Researcher: The target is an RGS domain-containing protein from Rhabditida: MELRDGLEGCGRRGNIEGFAVAIRAILLSLDELLKCVPDGCLLFRTFLKGEFSDENVDFWIECEEFRKMKEGKKSTIQKAHAIYNQYIAEQSPKEVNLDSDTRAATKAALESGARLNTFSLAQTRIEQLMAKDSYRRFLKSKLFLDLLNNGSTSNGSTESSTEKLPQADHKDRGR

The starting minibinder is: NIYKLINKVKKLLKILEKSKDPEAQDAKFGASSRVKSYKRVLKKYGKKNYKEIKKKLKEDYRLTKDVVEKLLKKQ

Modeller: All structures and effects here are computed, by comparing predicted interfaces, and none is measured.

Researcher: What does F29W do, in the binder's second helix?

Modeller: It is predicted to bind better and becomes the reference. Phe29 lies against the target's Arg125 and Leu129, and tryptophan keeps both while also reaching Gln128. The broader ring probably covers more of these long side chains, although the binder's Lys36 slips off target Asn97.

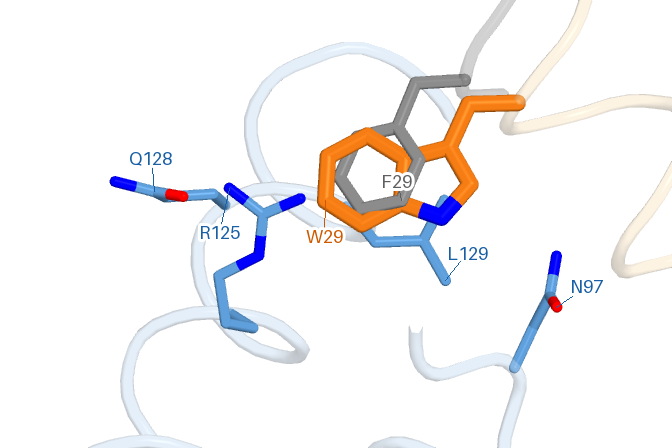
F29W beside target Asn97, Arg125, Gln128 and Leu129, with the old side chain gray, the new one orange and target residues blue. In every panel, a dashed line is a polar contact in that particular model; the description keeps to bonds found in a majority of the models.

Researcher: And K36Q, on the same helix?

Modeller: Predicted binding is about the same, so lysine stays. Lys36 forms a salt bridge with target Glu95 but sits near the positive Arg103. Glutamine gives up both the attraction and the repulsion and rests against target Asn97, changes that may cancel.

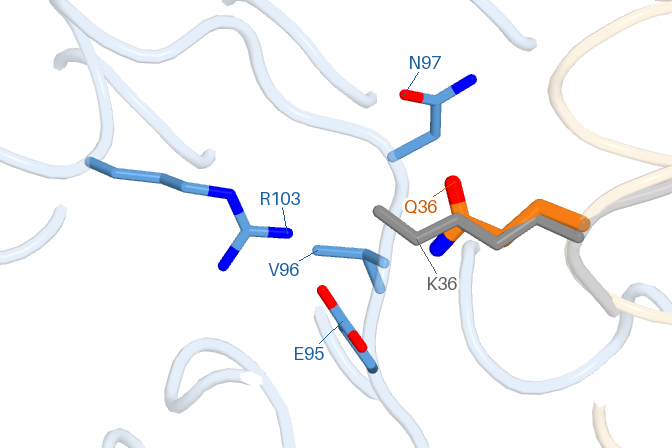
K36Q with target Glu95, Val96, Asn97 and Arg103.

Researcher: How does Y38T fare?

Modeller: It is predicted to bind worse. Tyr38 leans on the target's Phe52, an aromatic loop residue, whereas threonine makes no lasting contact and is probably too short. The binder's Asn49 loses touch with that ring too.

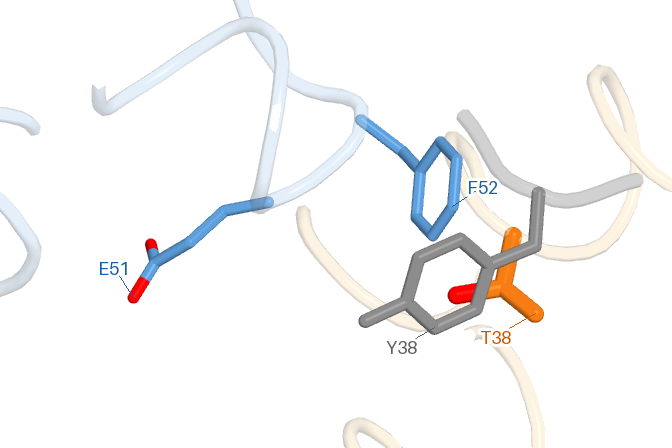
Y38T near target Glu51 and Phe52.

Researcher: What about R34H?

Modeller: The prediction shows no real change, and we keep arginine. Arg34 pairs with target Asp133 while lying against the like-charged Arg137. Histidine trades that mixed arrangement for a hydrogen bond to Asp133. Elsewhere, binder Lys36 gains a hydrogen bond to target Asn97 and binder Lys56 a salt bridge to target Glu51, without a net benefit.

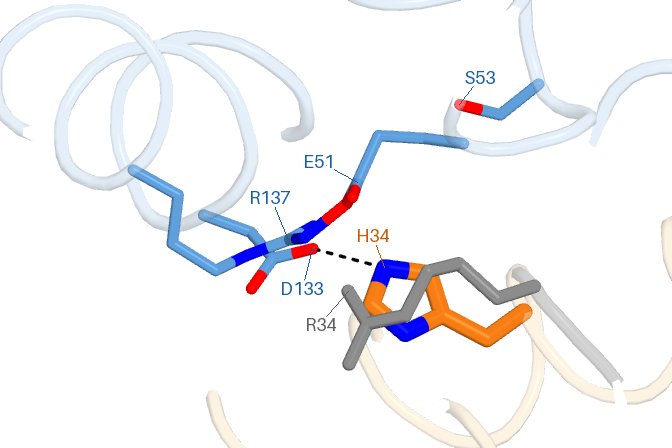
R34H among target Glu51, Ser53, Asp133 and Arg137.

Researcher: What happens with S37M?

Modeller: Binding is predicted to be far worse. Ser37 hydrogen-bonds to target Glu55, and with methionine the binder cannot be placed reliably, so there are no new contacts to read. Losing the hydroxyl and adding bulk could both contribute.

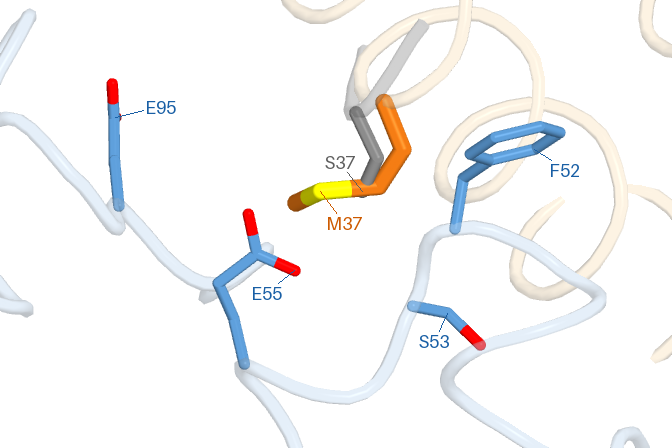
S37M with target Phe52, Ser53, Glu55 and Glu95.

Researcher: And N49Y, in the binder's third helix?

Modeller: This variant is expected to bind about as well as the reference and is not adopted. Both asparagine and tyrosine touch target Phe52, and the extra ring brings no evident advantage here.

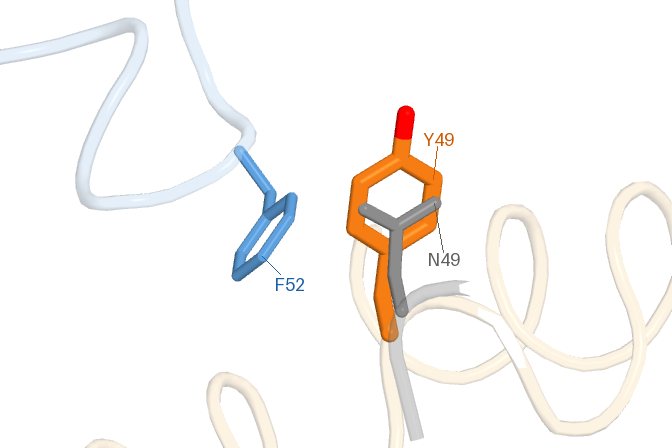
N49Y next to target Phe52.

Researcher: Further along that helix, what does K56L do?

Modeller: The model predicts better binding, so the reference now carries F29W/K56L. In the previous reference, Lys56 touches only target Glu51. Leucine retains that contact and adds Phe52, and a branched hydrocarbon plausibly suits the aromatic ring better than a flexible, charged side chain does.

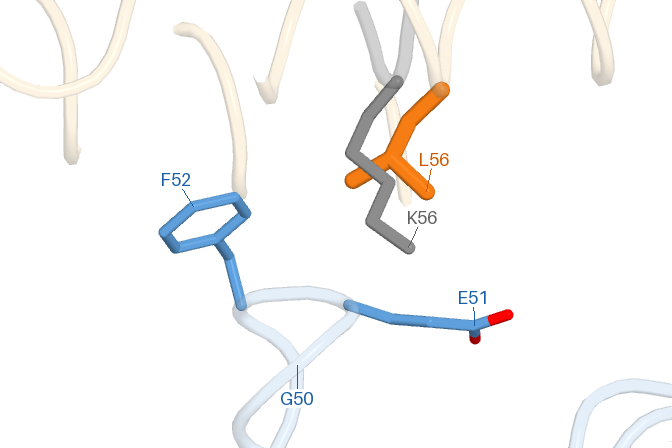
K56L alongside target Gly50, Glu51 and Phe52.

Researcher: Back in the second helix, how does D26Q compare?

Modeller: It leaves predicted binding essentially unchanged, and aspartate remains. Asp26 both rests against target Lys132 and forms a salt bridge with it. Glutamine keeps only the packing, and binder Trp29 loses target Gln128. The charge pair seems dispensable, perhaps because water competes for it.

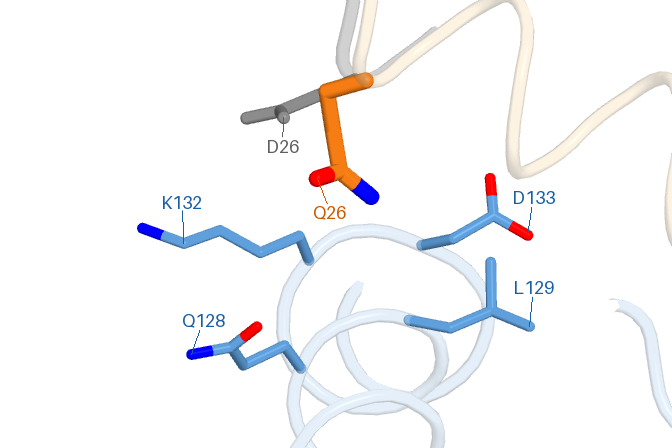
D26Q with target Gln128, Leu129, Lys132 and Asp133.

Researcher: What about S37E/I53F together?

Modeller: The pair is predicted to bind far worse. In the reference, Ser37 bonds to target Glu55 and Ile53 touches target Phe52, but the variant has no dependable placement. Glutamate could repel Glu55, and phenylalanine could crowd Phe52. Neither mutation appears alone, so their effects cannot be separated.

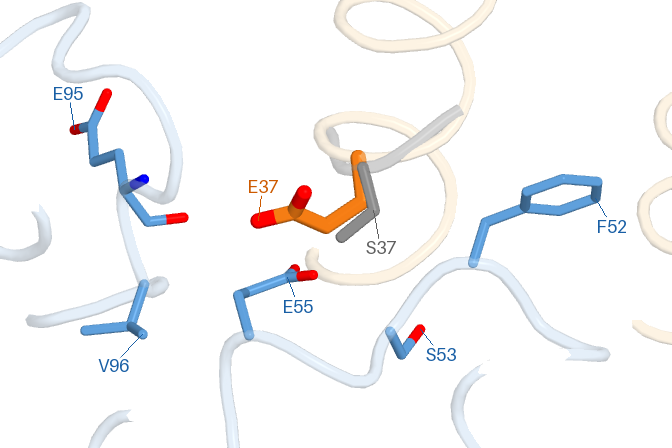
S37E, with the variant laid onto the earlier design's pose, near target Phe52, Ser53, Glu55, Glu95 and Val96.

Researcher: What comes of R40K, in the second helix?

Modeller: Worse binding is predicted. Arg40 makes a salt bridge to target Glu55 and a hydrogen bond to the backbone of target Glu95. Lysine keeps only the backbone bond, and binder Lys36 no longer packs against Glu95. Arginine's longer, forked end can probably span two partners where lysine's single amine cannot.

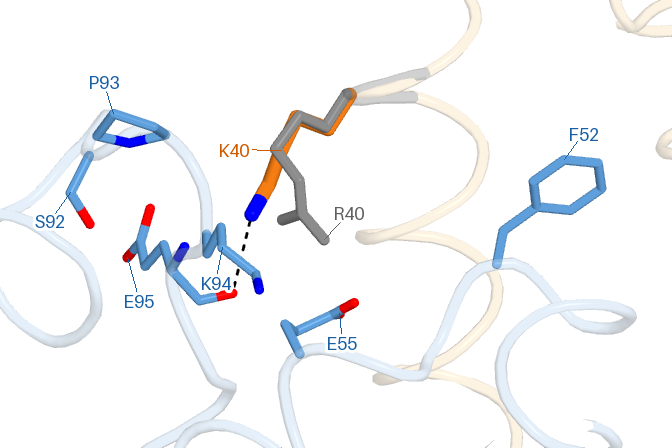
R40K among target Phe52, Glu55, Ser92, Pro93, Lys94 and Glu95.

Researcher: And S37N?

Modeller: Asparagine is predicted to bind worse than serine. It preserves the hydrogen bond to target Glu55, adds others to Ser53 and the Phe52 backbone, and touches Phe52, while binder Lys36 loses its packing on target Glu95. The added contacts do not explain the decline. Together with methionine, it suggests that this site has little spare room.

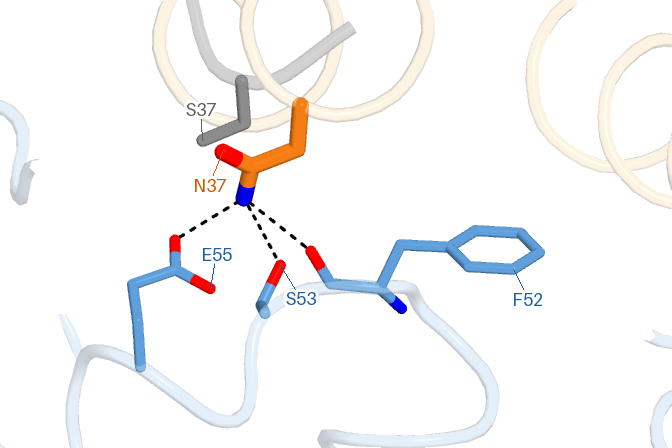
S37N beside target Phe52, Ser53 and Glu55.

Researcher: How does R40L turn out?

Modeller: It is expected to bind far worse. Leucine touches target Glu95 but can form neither arginine's salt bridge to Glu55 nor its bond to the Glu95 backbone. A new contact between binder Ser37 and target Ser53 does not compensate. Arginine, lysine and leucine thus rank in order of the polar links they make.

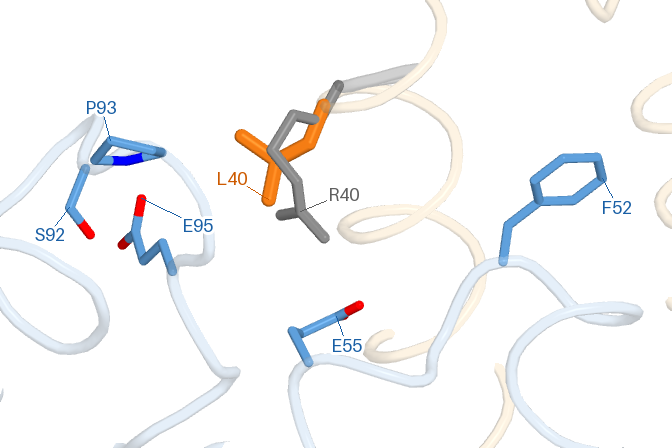
R40L with target Phe52, Glu55, Ser92, Pro93 and Glu95.

Researcher: What is the effect of D26G?

Modeller: The prediction is for worse binding. Glycine loses aspartate's whole interaction with target Lys132. Since neutral glutamine is tolerated, the cost more likely comes from the missing packing, or from glycine loosening the helix, than from the missing charge.

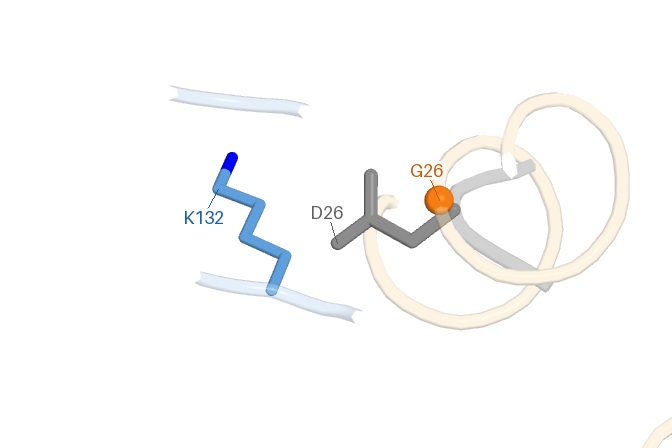
D26G opposite target Lys132.

Researcher: And Y38V?

Modeller: This one is predicted to bind far worse. Like threonine, valine loses the tyrosine's contact with target Phe52 and finds no replacement. Both are short and branch near the backbone, which helices tend to disfavor. The contacts do not show why valine costs more.

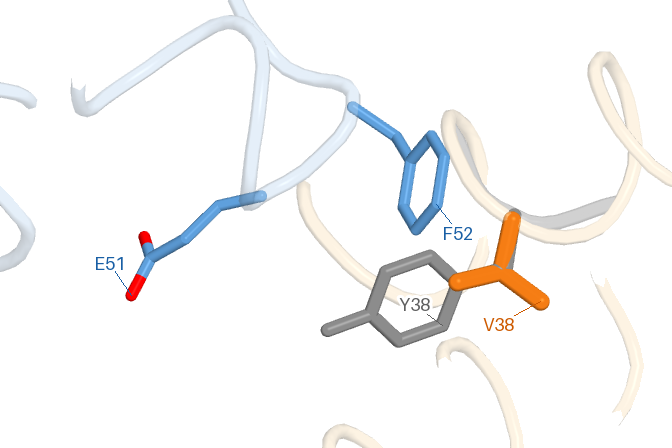
Y38V near target Glu51 and Phe52.

Researcher: What does K36R do?

Modeller: Predicted binding holds level, so Lys36 stays. Arginine keeps the salt bridge to target Glu95 and the awkward proximity to Arg103. It also packs against and hydrogen-bonds to target Asn97, which gains a bond from binder Ser33 as well. With three residues performing alike, position 36 looks permissive.

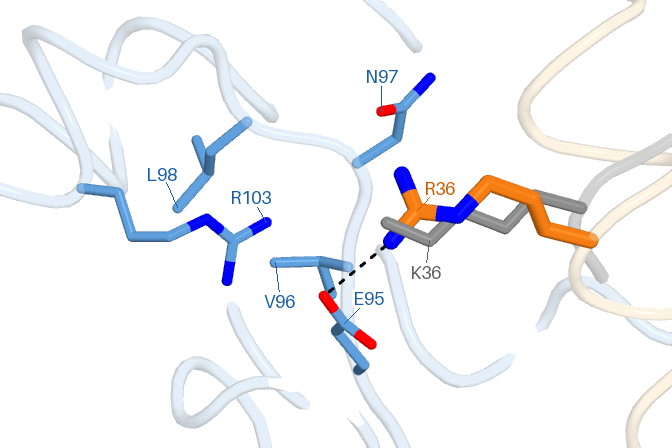
K36R among target Glu95, Val96, Asn97, Leu98 and Arg103.

Researcher: How about E52L, in the binder's third helix?

Modeller: The variant is predicted to bind worse. Binder Glu52 and its leucine replacement both touch the target's Phe52, and binder Ser37 even gains a hydrogen bond to that residue's backbone. These contacts leave the loss unexplained.

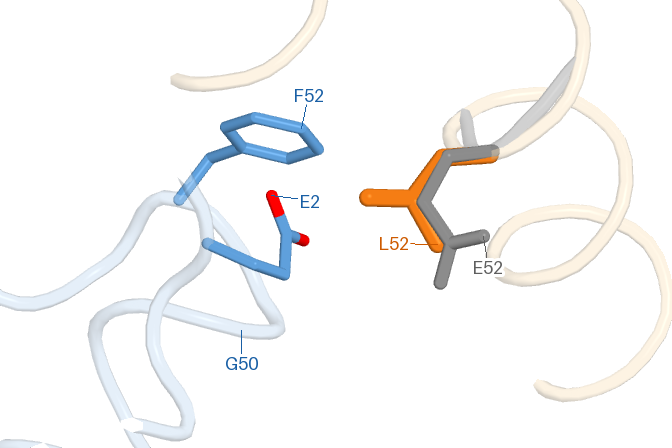
E52L, with the old binder laid onto the new pose, near target Glu2, Gly50 and Phe52.

Researcher: What happens with V41A/N49Y, one mutation in each of those two helices?

Modeller: Together they are predicted to bind better, and both enter the reference. Each position touches target Phe52 before and after, while binder Tyr38 lets go of it. Binder Lys36 gains a hydrogen bond to target Asn97, and binder Ser37 settles against target Ser53. Alanine may make room for a different fit around the ring. Still, N49Y alone was neutral in an earlier reference and V41A never appears alone, so the credit belongs to the pair.

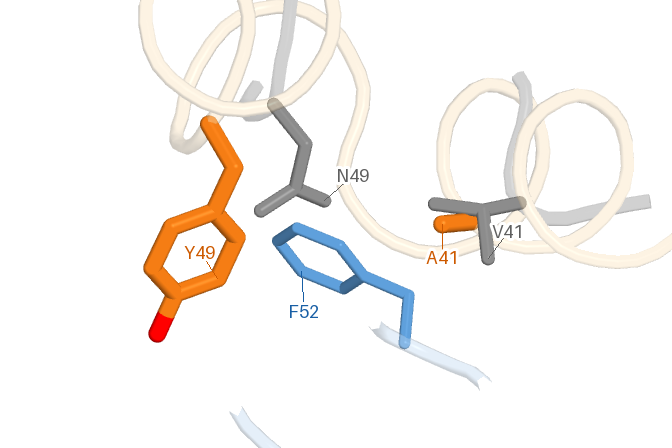
V41A/N49Y around target Phe52.

Researcher: And Y3K, in the binder's first helix?

Modeller: It makes no appreciable difference to predicted binding and is not kept. Neither tyrosine nor lysine has a steady target contact there. Binder Glu52 loses its contact with target Phe52, at no apparent cost.

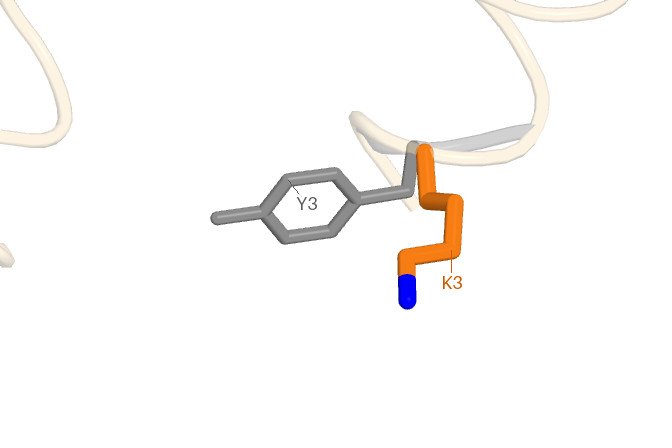
Y3K, with the old binder laid onto the new pose and no target residue close enough to draw.

Researcher: Which design comes out best overall?

Modeller: The one carrying F29W/V41A/N49Y/K56L, which has a confidently modelled interface and is predicted to bind far better than the start. Its sequence is: NIYKLINKVKKLLKILEKSKDPEAQDAKWGASSRVKSYKRALKKYGKKYYKEIKKLLKEDYRLTKDVVEKLLKKQ

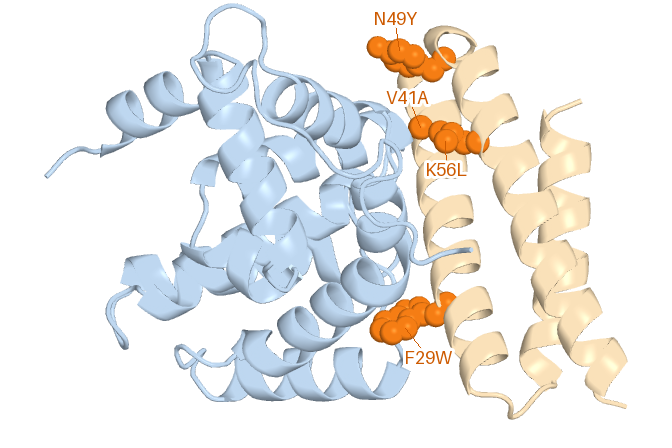
The whole final complex, with the target pale blue, the binder pale orange and side chains that differ from the start as orange spheres.

Researcher: So what does this target want from a binder?

Modeller: The predictions favor a snug, largely nonpolar surround for target Phe52, supplied in the best design by binder Ala41, Tyr45, Tyr49, Glu52, Ile53 and Leu56. Leucine helps at 56 but hurts at binder position 52, so greasier is not always better. At 38, tyrosine is preferred to short, branched residues, although those comparisons precede its loss of contact with Phe52.

Beside that cluster, they favor a small serine at 37 and an arginine at 40, both engaging target Glu55, with the arginine also holding the backbone of the loop at Pro93 and Glu95. Further along, a broad tryptophan at 29 suits target Arg125, Gln128 and Leu129, and position 26 does best with a side chain that reaches target Lys132, charged or not. Positions 34 and 36, whose salt bridges come with nearby like charges, accept the polar alternatives tried.

The predictions argue against enlarging Ser37, replacing Arg40 even with lysine, putting glycine at 26, and assuming that extra hydrogen bonds alone make a better binder.